Target, a bacterial glutaredoxin: MELVFVTREGCGLCEKAERALWALGVPYLRRDVDRDPELFARYTFRVPVLLWGEEVLLEGAFGERELVEVAARLGGGTWTR

Starting nanobody (VHH): DVQLVESGGGLVQPGGSLRLSCVASGFSVSDYAMGWVRQAPGKGLEWVSEIDPDGDTNYADSVKGRFAISRDNAKNTLYLQMNRLKPEDTAVYYCARGEARPGYLFYAGQGTQVTVSS

The two are predicted to dock like this:
């Protein structure tokens, strides 16, 4: 199961969150909230959203600190591939 | 009960303006992300604009500089000022409230038709 990053074009918070994912080398599947009706219905007012299955791990404003904290909660691992 | 009632749609010529209104009941508009989504004929839903509880506004690129979202907390009402309207803006416009609870969808009203045609 891969992490899913739900995002929208032109969203500043989404760009910040994605830069943090890149900086930490987090593998993820990128999904455009505006191109999937089910994602739109759930997340259009919540992006960016980082999902693990159906669980929302992080949403809104997050960066490297928040990503490290989530990794620690999920078993102390790193995000590297 | 959560209710959202849109009004203010109509037929307008290209370059014209309309102001949409959305009266909310069952909650305070200042407590939620509120916004507008639209559905053009034969298309899916498109996010247009939102205003956060803090009052920050965001817009789709296609409407930036032409549309303005606002709210009046005393009247529990959300507005969308639409200027320099184009035929591409033709759609049913829905007032929407965001929902943060897992598994729940955003709420939307019945919609108001906006038609931009010469």
């Amino acid at each position: 199961m891969e992490l899913v990053f739900v995002t929208r074009e032109g969203c500043g918070l989404c760009e910040k969150a994605e830069r943090a994912l890149w900086a930490l080398g987090v593998p993820y599947l990128r999904r455009d909230v505006d191109r999937d009706p089910e994602l739109f219905a759930r997340y259009t007012f919540r992006v960016p959203v980082l999902l693990w299955g159906e669980e929302v791990l992080l949403e809104g404003a997050f960066g490297e600190r928040e990503l490290v904290e989530v990794a620690a909660r999920l078993g102390g691992g790193t995000w590297t591939r | 009960d959560v209710q959202l009632v849109e009004s203010g749609g109509g037929l307008v010529q290209p370059g014209g303006s309309l102001r949409l209104s959305c009266v909310a009941s069952g909650f305070s508009v200042s407590d939620y992300a509120m916004g507008w989504v639209r559905q053009a004929p034969g298309k899916g839903l498109e996010w247009v604009s939102e205003i956060d509880p803090d009052g920050d506004t965001n817009y789709a690129d296609s409407v930036k500089g032409r549309f303005a979202i606002s709210r009046d907390n005393a009247k529990n009402t959300l507005y969308l000022q639409m200027n320099r309207l184009k035929p591409e803006d033709t759609a049913v416009y829905y007032c929407a409230r965001g929902e943060a609870r897992p598994g729940y969808l955003f709420y939307a009203g019945q919609g108001t038709q906006v038609t931009v045609s010469s």

The target site comprised helical residues E38, F40, A41 and R42 and loop residues R8, D34, T44, F45 and R46. At the start, binder V37, W47, E50, A96 and F106 surrounded target F45, while binder L45, W47 and F106 lay against target F40. Numbering is sequential along each chain and follows no antibody scheme. All structures and binding outcomes were estimated by computation, and none was measured.

## Round 1: positions 98 and 99

G to T at position 98 with E to Y at 99 was predicted to reduce affinity relative to the start, which remained the incumbent. Binder G98 had only grazed target F45, and E99 target R42 and R46. The variant had no reliable pose, so its contacts could not explain the loss.

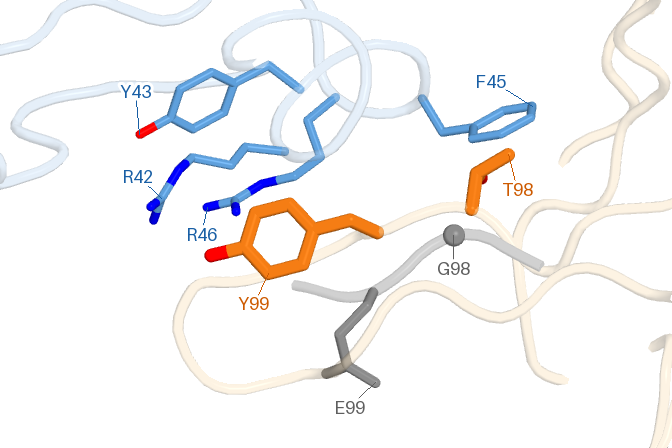
G98T and E99Y laid onto the earlier pose, with old side chains gray, new ones orange and target R42, Y43, F45 and R46 blue. Each close-up shows one of several predicted models, with close polar atoms joined by dashes; some don't hold up in repeat predictions, and the text doesn't count them.

## Round 2: position 105

The variant with L to R at position 105 was a better predicted binder and became the incumbent. Leucine had rested against target A41 and R42. Arginine kept the A41 contact and added a salt bridge to target E38, which apparently outweighed repulsion from nearby R42.

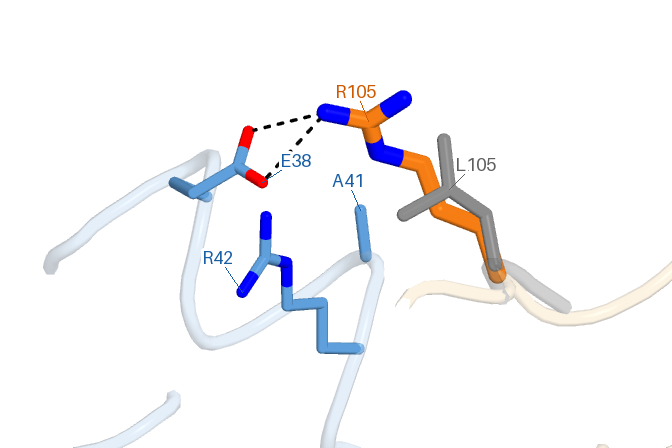
L105R with target E38, A41 and R42.

## Round 3: positions 100 and 104

With A to T at position 100 and Y to A at 104, the interaction was expected to be favoured, and both mutations were carried forward. Position 100 brushed target R46 before and after. Binder Y104 had skimmed target R42, and alanine skimmed A41 and R42. These faint contacts neither explained the gain nor showed which mutation supplied it.

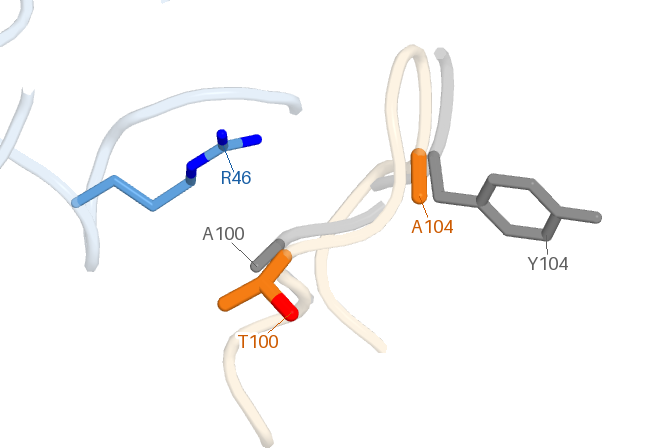
A100T and Y104A with target R46.

## Round 4: positions 98 and 103

The computed consequence of G to R at position 98 with G to M at 103 was greatly weakened binding, and the incumbent stayed. The glycines had lightly touched target F45 and R42, respectively, and the variant could not be placed confidently. Long side chains may have crowded the site or restricted the binder loop.

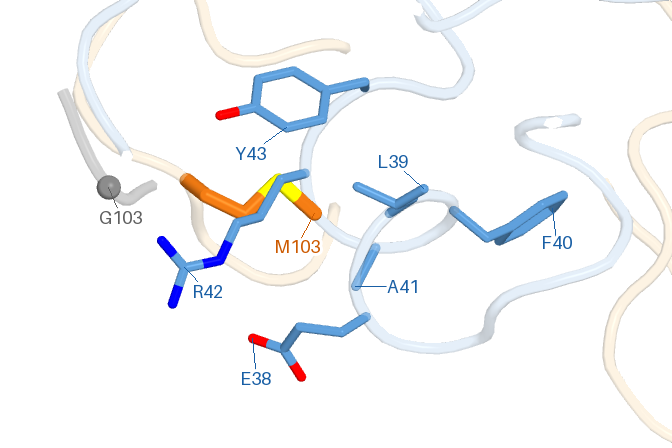
G103M laid onto the earlier pose, with target residues E38 through Y43.

## Round 5: positions 35 and 105

G to P at position 35 with R to F at 105 was predicted to reduce affinity sharply and was dropped. No dependable pose emerged. Phenylalanine could not replace arginine's salt bridge to target E38, and proline may have distorted the binder strand where glycine had grazed target F45.

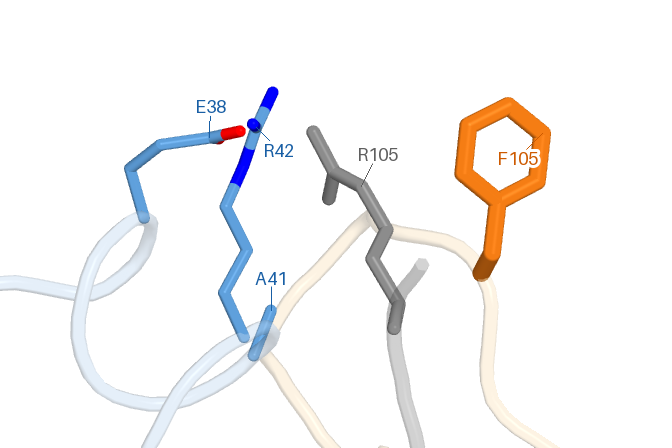
R105F laid onto the earlier pose, with target E38, A41 and R42.

## Round 6: positions 34 and 106

The variant with M to V at position 34 and F to Y at 106 was a far worse predicted binder than the incumbent. Position 34 still brushed target F45. Tyrosine retained phenylalanine's packing against target F40, A41, T44 and F45 and its backbone hydrogen bond with A41. The contacts therefore left the loss unexplained, although a buried hydroxyl or a disturbed nanobody core was plausible.

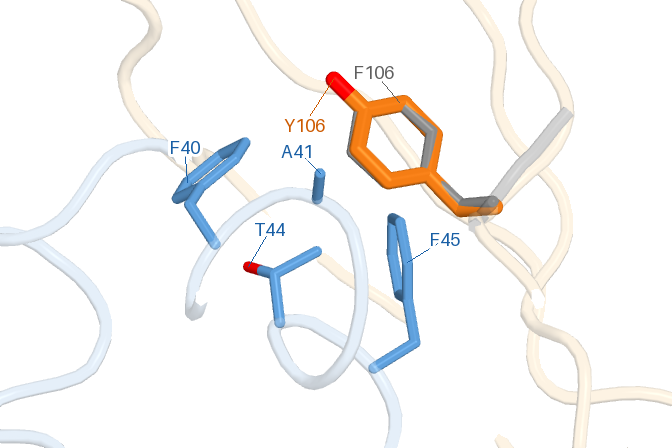
F106Y with target F40, A41, T44 and F45.

## Round 7: positions 104 and 106

With A to E at position 104 and F to E at 106, the interaction was expected to be strongly disfavoured, and neither mutation was kept. Binder A104 had been peripheral, but F106 had nestled against target F40 and F45. The variant found no convincing pose, perhaps because burying a carboxylate against those rings was costly.

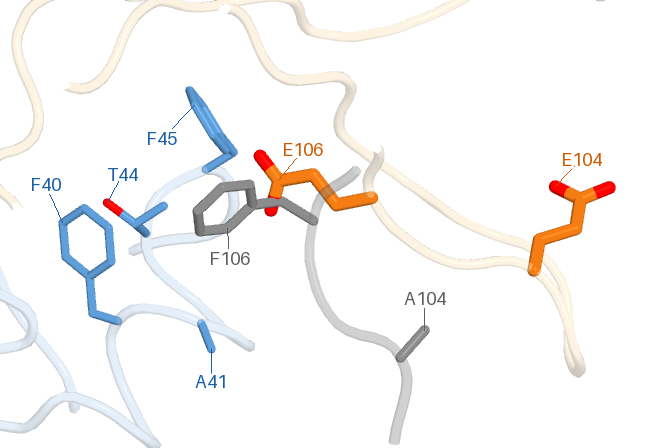
A104E and F106E laid onto the earlier pose, with target F40, A41, T44 and F45.

## Round 8: positions 35 and 99

The modelled consequence of G to Y at position 35 with E to Y at 99 was much weaker binding than the incumbent's. The original residues had skimmed target F45 and R46, respectively, and the new pose was uncertain. A ring at position 35 may have taken space that target F45 needed.

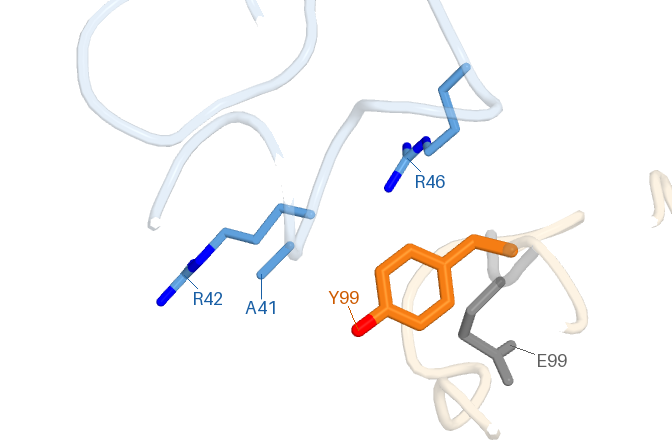
E99Y laid onto the earlier pose, with target A41, R42 and R46.

## Round 9: positions 98 and 106

G to M at position 98 with F to Y at 106 was predicted to reduce affinity greatly, leaving the incumbent in place. Binder G98 had bordered target F45 and F106 had pressed against it, but the variant had no reliable pose. Both positions had featured in earlier losses, always with another mutation, so neither could be singled out.

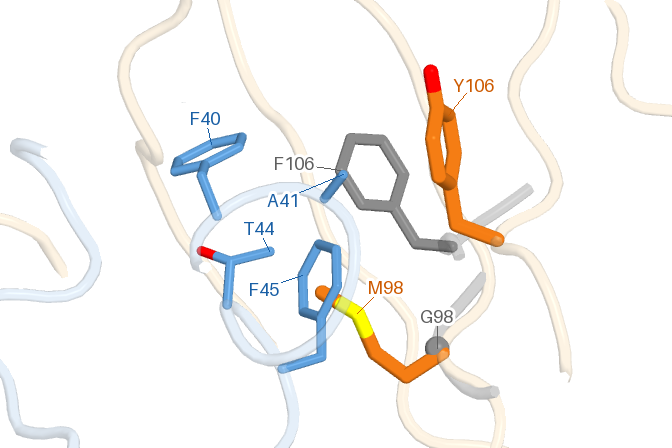
G98M and F106Y laid onto the earlier pose, with target F40, A41, T44 and F45.

## Round 10: position 100

The variant with T to R at position 100 was modelled as about as good a binder as the incumbent, so threonine stayed. Threonine had grazed target R46, whereas arginine made no consistent target contact. This side chain seemed to contribute little directly.

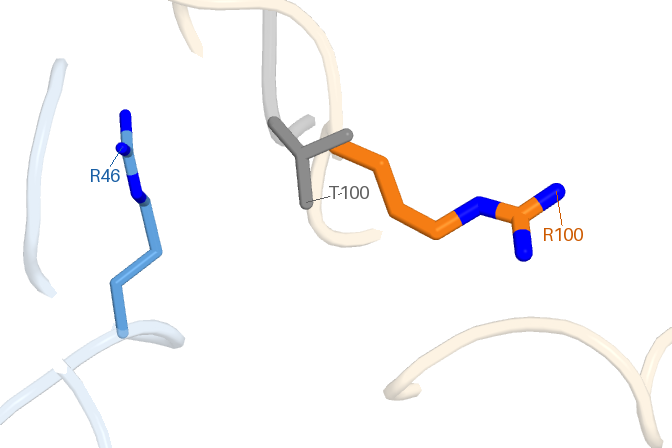
T100R with target R46.

## Round 11: positions 99 and 100

With E to R at position 99 and T to L at 100, the interaction was expected to be heavily disfavoured, and the pair was dropped. Both original residues had brushed target R46, and the variant could not be placed with confidence. Reversing a charge near that arginine was a plausible cause, though leucine's effect was not isolated.

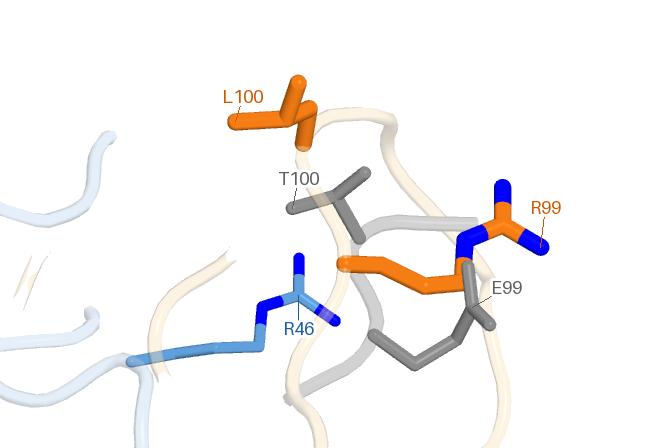
E99R and T100L laid onto the earlier pose, with target R46.

## Round 12: position 100

The computed consequence of T to N at position 100 was roughly preserved binding, and the incumbent stayed. Asparagine kept the faint contact with target R46 and just reached target E59, consistent with a tolerant position at the interface's edge.

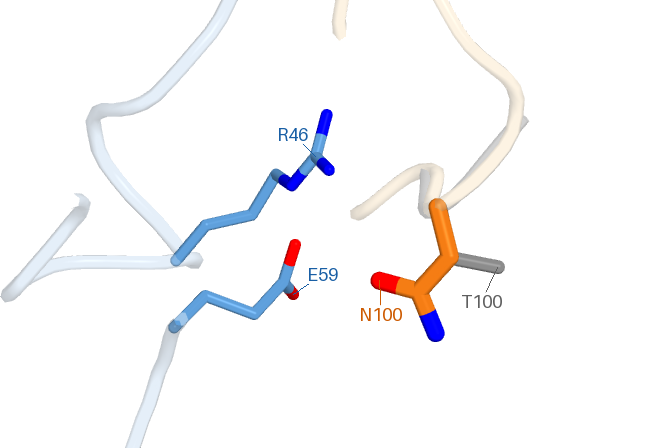
T100N with target R46 and E59.

## Round 13: position 99

E to W at position 99 was predicted to reduce affinity sharply and was not kept. Glutamate had only skimmed target R46, yet this mutation alone left no dependable pose. Since variants with tyrosine or arginine here had also lost, glutamate may have supplied longer-range attraction to R46, or bulkier residues may have disrupted the binder loop.

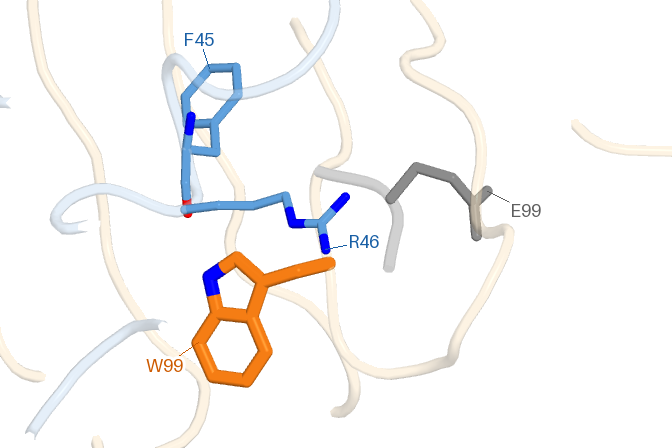
E99W laid onto the earlier pose, with target F45 and R46.

## Round 14: positions 33 and 104

The variant with A to V at position 33 and A to G at 104 was a better predicted binder and became the incumbent. Binder A33 had scarcely reached target F45, whereas valine packed against it. Position 104 stayed marginal to target A41 and R42 and now also brushed R46. Fuller hydrophobic enclosure of F45 was a plausible explanation, but the two mutations were not tested separately.

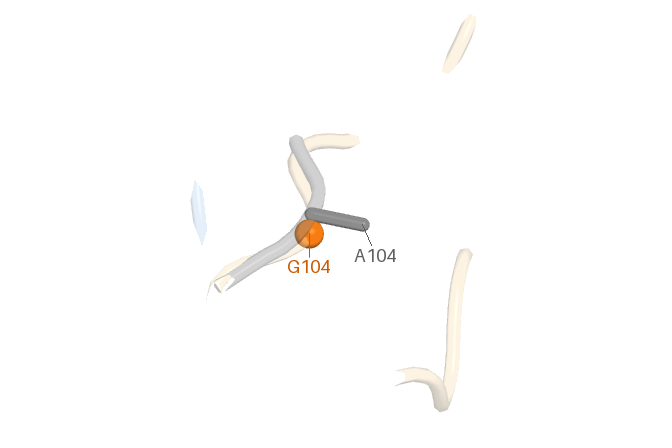
A104G, with no target residue close enough to be drawn.

## Round 15: positions 98 and 106

With G to F at position 98 and F to V at 106, the interaction was expected to be strongly disfavoured, and the incumbent stayed. No convincing pose emerged. Valine was probably too short to span target F40 and F45 as F106 had, while a ring replacing glycine may have crowded F45.

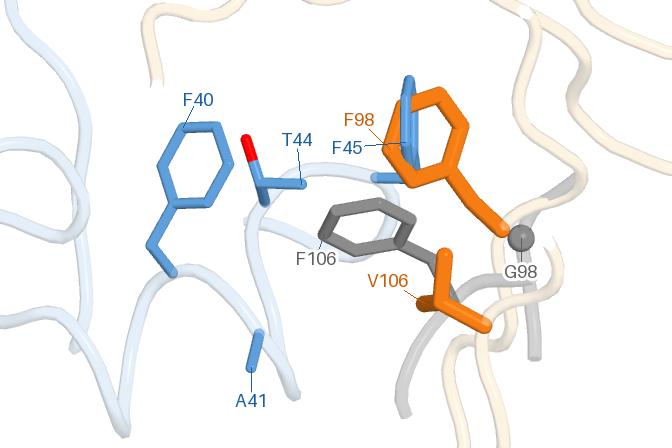
G98F and F106V laid onto the earlier pose, with target F40, A41, T44 and F45.

## Round 16: positions 105 and 106

The modelled consequence of R to L at position 105 with F to M at 106 was greatly weakened binding, and neither was kept. Leucine lay against target A41 and R42 but gave up the E38 salt bridge, reversing round 2. Methionine lost target T44 while keeping the other F106 contacts. A new backbone hydrogen bond from binder R101 to target R46 evidently did not compensate.

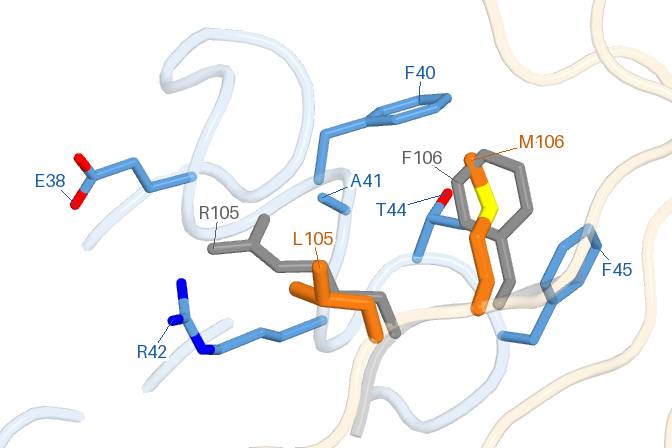
R105L and F106M with target E38, F40, A41, R42, T44 and F45.

## The resulting design

The best design came from round 14 and differed from the start by A to V at position 33, A to T at 100, Y to G at 104 and L to R at 105. It was predicted to bind far better than the start, with moderate confidence in the modelled interface.

Final nanobody: DVQLVESGGGLVQPGGSLRLSCVASGFSVSDYVMGWVRQAPGKGLEWVSEIDPDGDTNYADSVKGRFAISRDNAKNTLYLQMNRLKPEDTAVYYCARGETRPGGRFYAGQGTQVTVSS

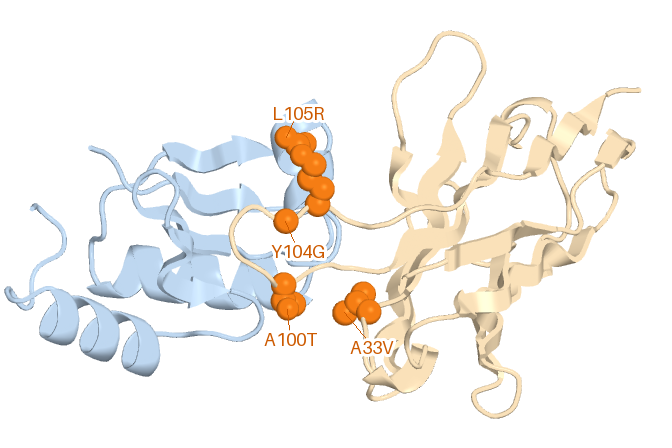
The final complex, with the target pale blue, the binder pale orange and side chains differing from the start as orange spheres.

## What the target favoured

The predictions favoured a largely hydrophobic cradle for target F40 and F45, formed by binder V33, V37, L45, W47, A96 and F106, with E50 alongside. They also favoured arginine at binder position 105, paired with target E38, the only gain traced to a single mutation.

Phenylalanine was the safest residue at binder position 106, as was glycine at 35, 98 and 103. Every replacement there lowered predicted binding, though each came with a second mutation. The predictions also favoured keeping binder E99 and avoiding bulky or positive residues in its place. Binder position 100 accepted threonine, asparagine or arginine about equally, and smaller residues at 104 accompanied both paired gains.